# Minibinder variants against an Entamoeba organic anion transporter

The target is an Entamoeba protein of the solute carrier organic anion transporter family, possibly a single domain of it.

Target sequence: MGCGSSAPEPAPVQQRPQPRKVDPAVEERRRKEKAEEAKWVEIAKKQGPPEPKIPQLPPNPTEQQYKQFMIDRFEHEGWENQIILLARKLRAENQAH

Starting binder: SKLAFAKERVARLIPILQKYAIPGDPAVEDVVRRLTDAVERFDGPLAEFARILDDETTDGIRETGNPGNAILLRLLRDTIREVMAWLQ

Computed backbone of the complex, before any changes:
Amino acid sequence: MGCGSSAPEPAPVQQRPQPRKVDPAVEERRRKEKAEEAKWVEIAKKQGPPEPKIPQLPPNPTEQQYKQFMIDRFEHEGWENQIILLARKLRAENQAH
Amino acid sequence: SKLAFAKERVARLIPILQKYAIPGDPAVEDVVRRLTDAVERFDGPLAEFARILDDETTDGIRETGNPGNAILLRLLRDTIREVMAWLQ
């Protein structure tokens, strides 16, 4: 039963808030939302335009290969953007019946 | 020439923009028209071509009211910037 003698009530001063630990309940909700989004993305892929070729950059690419890769990457990114927008549309329509 | 090569590369990006943009957006239509005009008609220094392309895509990003098209136009501008940097 060792106790230190206490001084008069100190003025506890927090100069800034401590960083928060990740709350398991918040993390679980985030995981469920991510999984739901992924479900609608997969549905959108089946209804949307076909996936264009996956951009590939060979080892030691020539300048021409690198320039073509940039075009292919833009096309694939454009497709991904369109799929995400379709997934959001389909999800919203499902929620509205 | 470098300008002809740049024009050919941009010409290949334009139909990709049209394919993936949400239709009915005047800002995207303006970008398509102005980039097509530049590809067909510009005859000057490569650096000026690059500036024109950057200005037109930036205007499109600013003017679109569609967040999905804003993302696509930013991707286009980034791609054009990379192509032009390799040529200069």

All structures and changes in binding described here are predicted, not measured.

1. Per the model, E82R with L87A probably lowers affinity relative to the starting design, which is the current lead. Both positions lie on binder helix 4, where E82 forms a salt bridge with target R73 and rests on target M70, and L87 lies against target K67. The mutant cannot be placed reliably on the target. An arginine facing R73 would be repelled and an alanine would cover less of K67, so either mutation could be responsible.

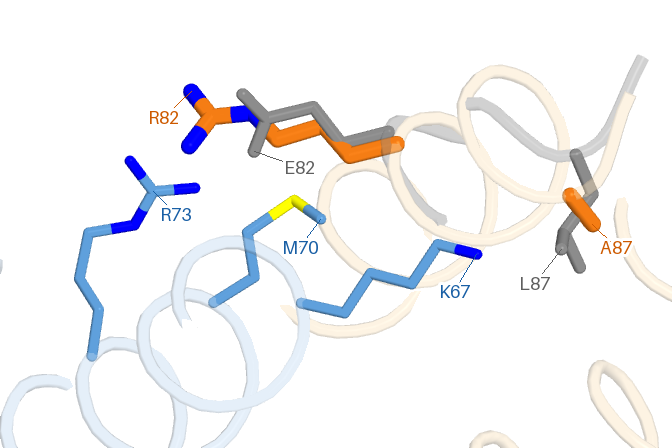
E82R and L87A overlaid on the earlier pose, with old side chains gray, new ones orange and target K67, M70 and R73 blue. In every panel, a dashed line is a polar contact in that particular model; the text goes by what most predictions agree on, which may be fewer bonds.

2. The predicted effect of L13F with L76A on binding is negative. In the current lead, L13 on helix 1 and L76 on helix 4 converge on target F74, and L13 also meets target I71. The mutant has no dependable binding mode, which suggests that extra bulk on one helix does not make up for a gap on the other.

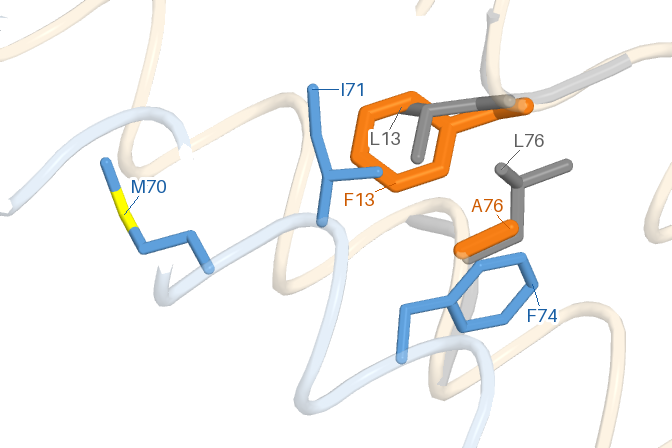
L13F and L76A overlaid on the earlier pose, beside target M70, I71 and F74.

3. The Y20N/E82K mutant's affinity is estimated to be lower than that of the current lead. Y20, on binder helix 1, hydrogen-bonds to target E75 and lays its ring against target E75, G78, W79 and Q82. The mutant's placement is uncertain, but asparagine seems too small for that surface, and lysine would bring a positive charge toward target R73.

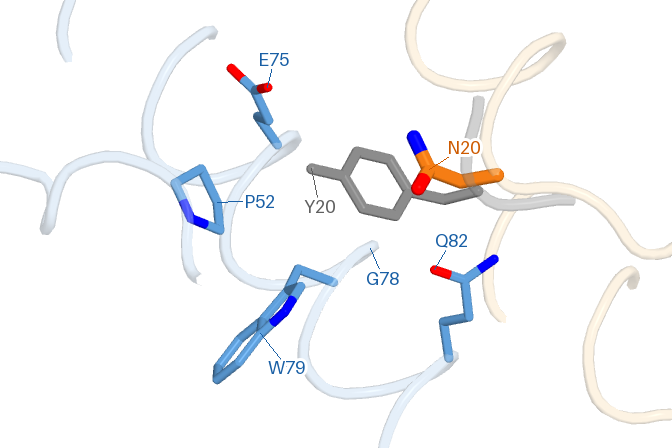
Y20N overlaid on the earlier pose, with target P52, E75, G78, W79 and Q82.

4. Together, I22Q and W86Y are predicted to make binding much stronger. In a binder loop, I22 only grazes target L85, whereas Q22 settles against it. On helix 4, Y86 keeps the tryptophan's contacts with target E63 and Y66 and adds target K67. Either closer fit could account for the gain, and both mutations pass into the current lead.

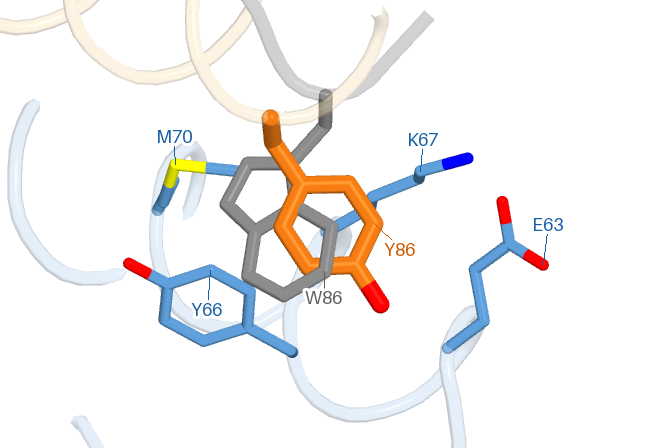
W86Y among target E63, Y66, K67 and M70.

5. Per the model, L76V probably lowers affinity sharply. Binder L76 reaches the ring of target F74, and with valine there no convincing complex forms. Valine is also hydrophobic, but it is shorter and branches close to the backbone, so it may both miss the ring and sit less comfortably in helix 4.

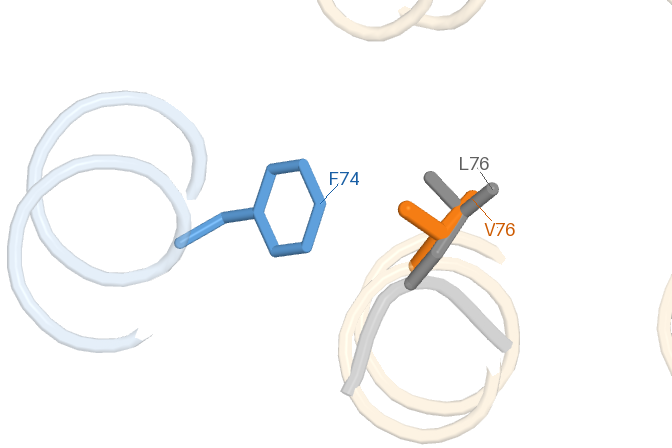
L76V overlaid on the earlier pose, next to target F74.

6. The computed effect of I16V with E82D is strongly negative. On binder helix 1, V16 touches target F74 and E75 just as I16 does. Binder D82 keeps the salt bridge to target R73, but loses the glutamate's hydrogen bond to target Y66 and its contact with target M70. Meanwhile target K67 parts from binder Y86 and meets binder R9, which hydrogen-bonds to its backbone. Shortening both side chains plausibly loosens the fit.

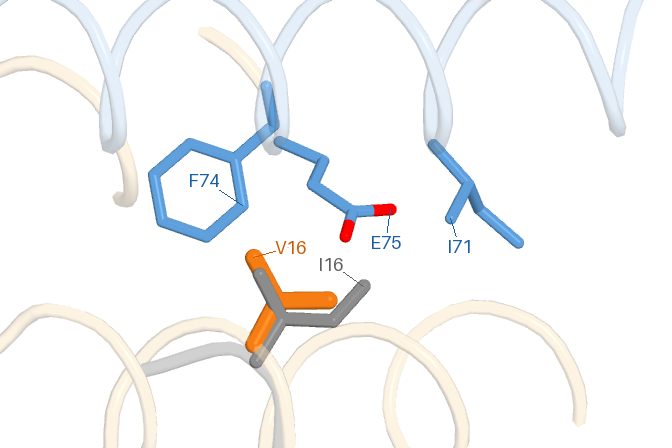
I16V beside target I71, F74 and E75.

7. The I16L/L72N mutant's affinity is estimated to be far below that of the current lead. Binder I16 and L72, the latter on helix 4, both help enclose target F74, and the mutant finds no well-defined position. Asparagine would put a polar amide against the ring, while leucine changes the shape at 16; their costs cannot be separated.

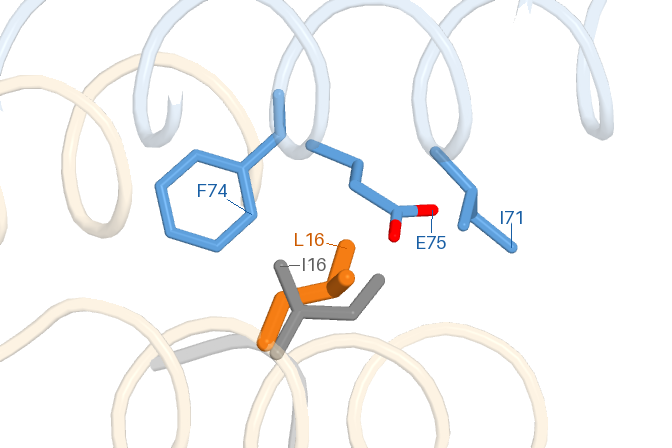
I16L overlaid on the earlier pose, with target I71, F74 and E75.

8. I16W is expected to make binding much weaker. Isoleucine at this binder position fits against target F74 and E75, whereas the tryptophan mutant gives no trustworthy complex. The likely reason is that the indole is too large for the space.

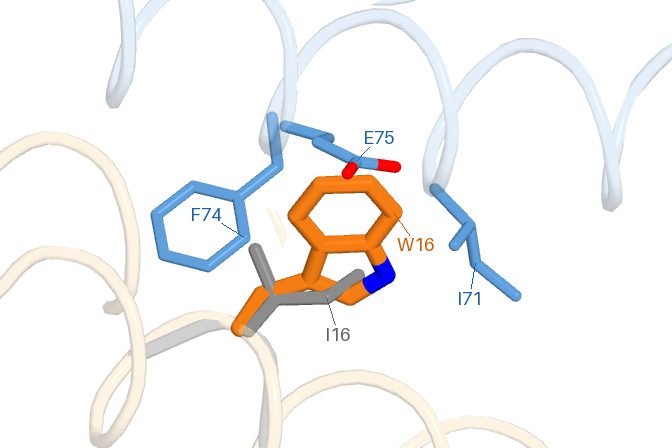
I16W overlaid on the earlier pose, near target I71, F74 and E75.

9. Per the model, E82D alone probably lowers affinity. Aspartate again pairs with target R73 but gives up target Y66 and M70, and binder R9 again picks up target K67. Charge alone therefore appears insufficient, and glutamate's extra methylene seems to matter. The loss is smaller than in mutant 6, implying that I16V carries its own cost there despite keeping its contacts.

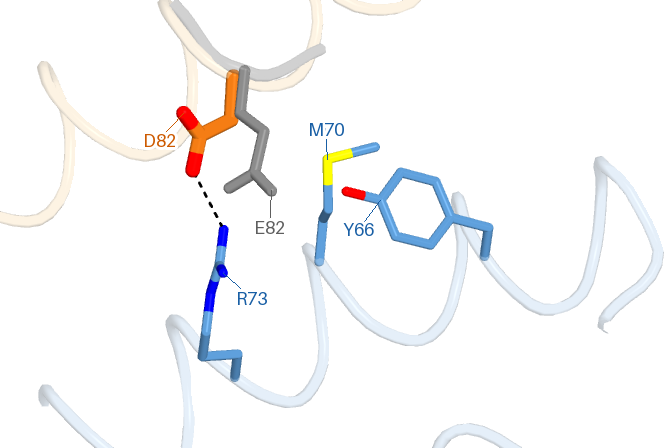
E82D with target Y66, M70 and R73.

10. The modelled effect of K19A with E82K is strongly negative. K19, on binder helix 1, forms a salt bridge with target E75, as binder E82 does with target R73. The mutant's binding mode is unresolved, but alanine cannot make the first bridge, and lysine would turn the second into a repulsion.

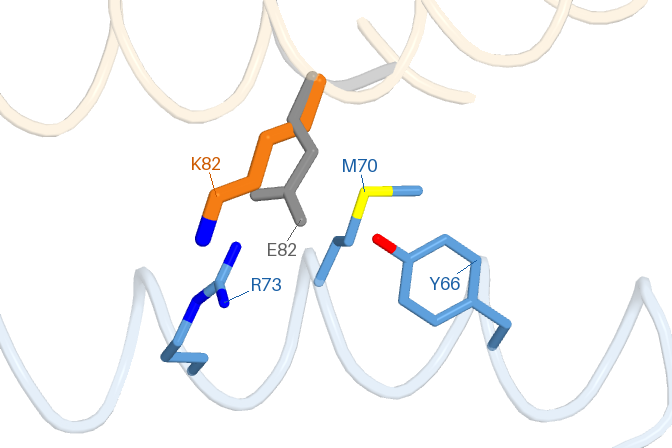
E82K overlaid on the earlier pose, with target Y66, M70 and R73.

11. The F5H/L72A mutant's affinity is estimated to be much lower than the current lead's. F5, on binder helix 1, leans on target K67, which histidine hardly reaches. Binder L72 sits against target F74, while alanine only skims F74 and nearby N81. Binder R9 also leaves target I71, hydrogen-bonds to target Q64 and ends up against the like-charged K67. Thinner packing on both helices is a reasonable explanation.

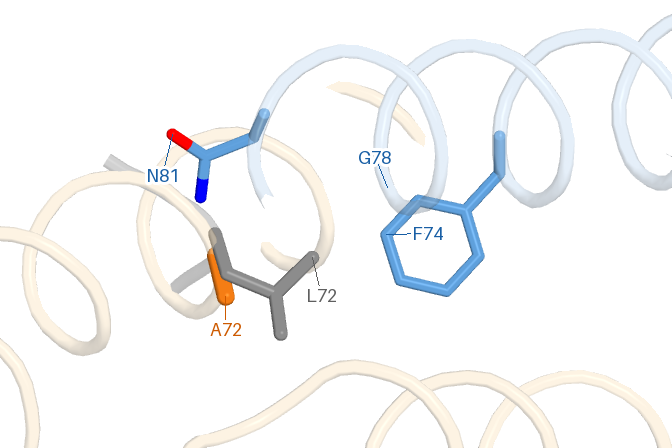
L72A beside target F74, G78 and N81.

12. I71E is predicted to make binding stronger. This residue on binder helix 4 lies against target N81 both before and after, so the contacts do not explain the gain. Glutamate may simply suit a polar neighbour better than isoleucine does. The mutation joins I22Q and W86Y in the current lead.

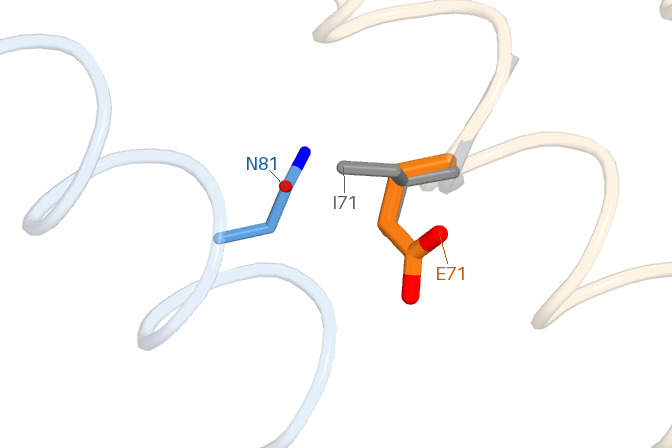
Binder mutation I71E next to target N81.

13. Per the model, L72F with E82N probably lowers affinity a great deal. The current lead uses L72 against target F74 and E82 against target Y66, M70 and R73; the mutant's contacts are too uncertain to read. Phenylalanine may crowd F74, and neutral asparagine cannot form a salt bridge with R73.

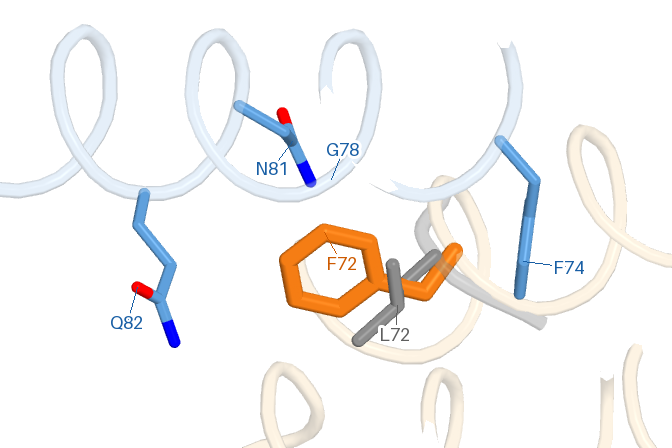
L72F with target F74, G78, N81 and Q82.

14. The predicted effect of L76E with E82D is negative. Binder D82 once more retains only target R73, which could be enough to explain the loss. Binder E76 still lies against target F74 despite its charge. Set beside the alanine and valine mutants, this suggests that reach may matter more at 76 than strict hydrophobicity.

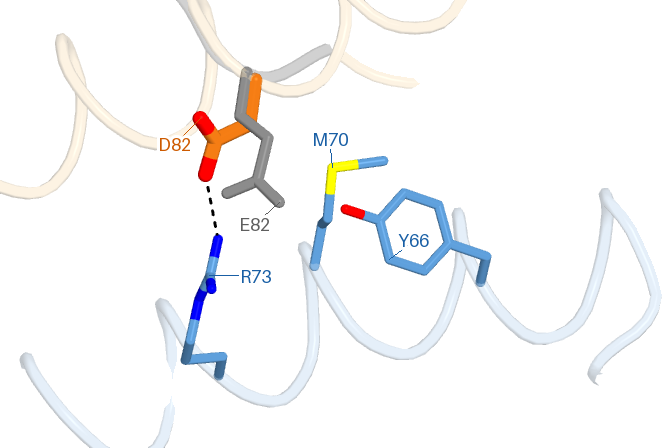
E82D shown against target Y66, M70 and R73.

15. The L75R mutant's affinity is estimated to be close to that of the current lead. On binder helix 4, leucine touches target F74 and E77, while arginine keeps only F74 and makes no salt bridge with E77. Its aliphatic stem presumably stands in for the leucine. The mutation is not carried forward.

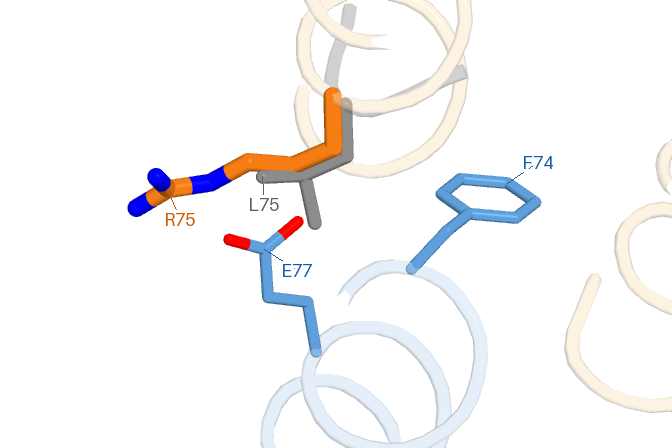
L75R beside target F74 and E77.

16. E8D with R9L is computed to make binding much stronger. On binder helix 1, E8 has no persistent target contact, but D8 forms a salt bridge with target K67. L9 covers target K67 and I71 as the arginine does, without its positive charge. Elsewhere, binder F5 gains target E63, binder T79 moves from target F74 to M70, and binder R12 nears the like-charged K67. Binder E82 loses its hydrogen bond to target Y66, and binder Y86 leaves target E63. Better charge matching around K67 plausibly outweighs these costs, though neither mutation is tested alone. Both are kept.

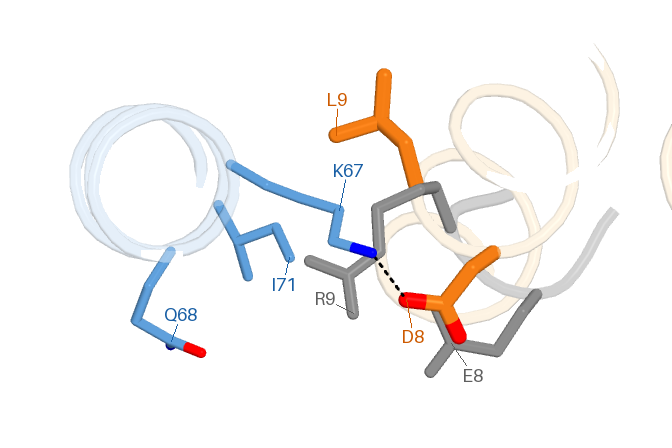
R9L and E8D with target K67, Q68 and I71.

Mutant 16 is the best design overall. It carries E8D, R9L, I22Q, I71E and W86Y, and is predicted to bind far more strongly than the starting design.

Final binder: SKLAFAKDLVARLIPILQKYAQPGDPAVEDVVRRLTDAVERFDGPLAEFARILDDETTDGIRETGNPGNAELLRLLRDTIREVMAYLQ

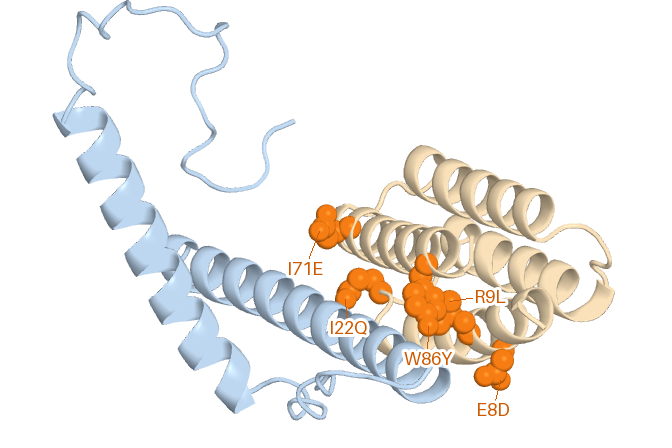
The whole final complex, with the target pale blue, the binder pale orange and side chains that differ from the start as orange spheres.

The predictions favor a binder that surrounds target F74 with closely fitted aliphatic side chains: L13 and I16 from helix 1, and L72 and L76 from helix 4. Binder position 75 is more forgiving and accepts arginine. Around this core, they favor binder E82 for its charge toward target R73 and its reach to target M70, with binder K19 and Y20 facing target E75, though those last two are changed only alongside E82K.

Near target K67, the preferred binder combines an acidic D8 with a nonpolar L9 and keeps F5. It also has Y86 against target Y66, and polar Q22 and E71 against target L85 and N81, respectively. Of these, only E71 is tested by itself.

The clearest things to avoid in the binder are a bulky ring at 16, a short branched residue at 76 and a shortened acid at 82. The double mutants also argue against neutralizing or reversing the charge at 82, and against making 72 smaller, larger or polar.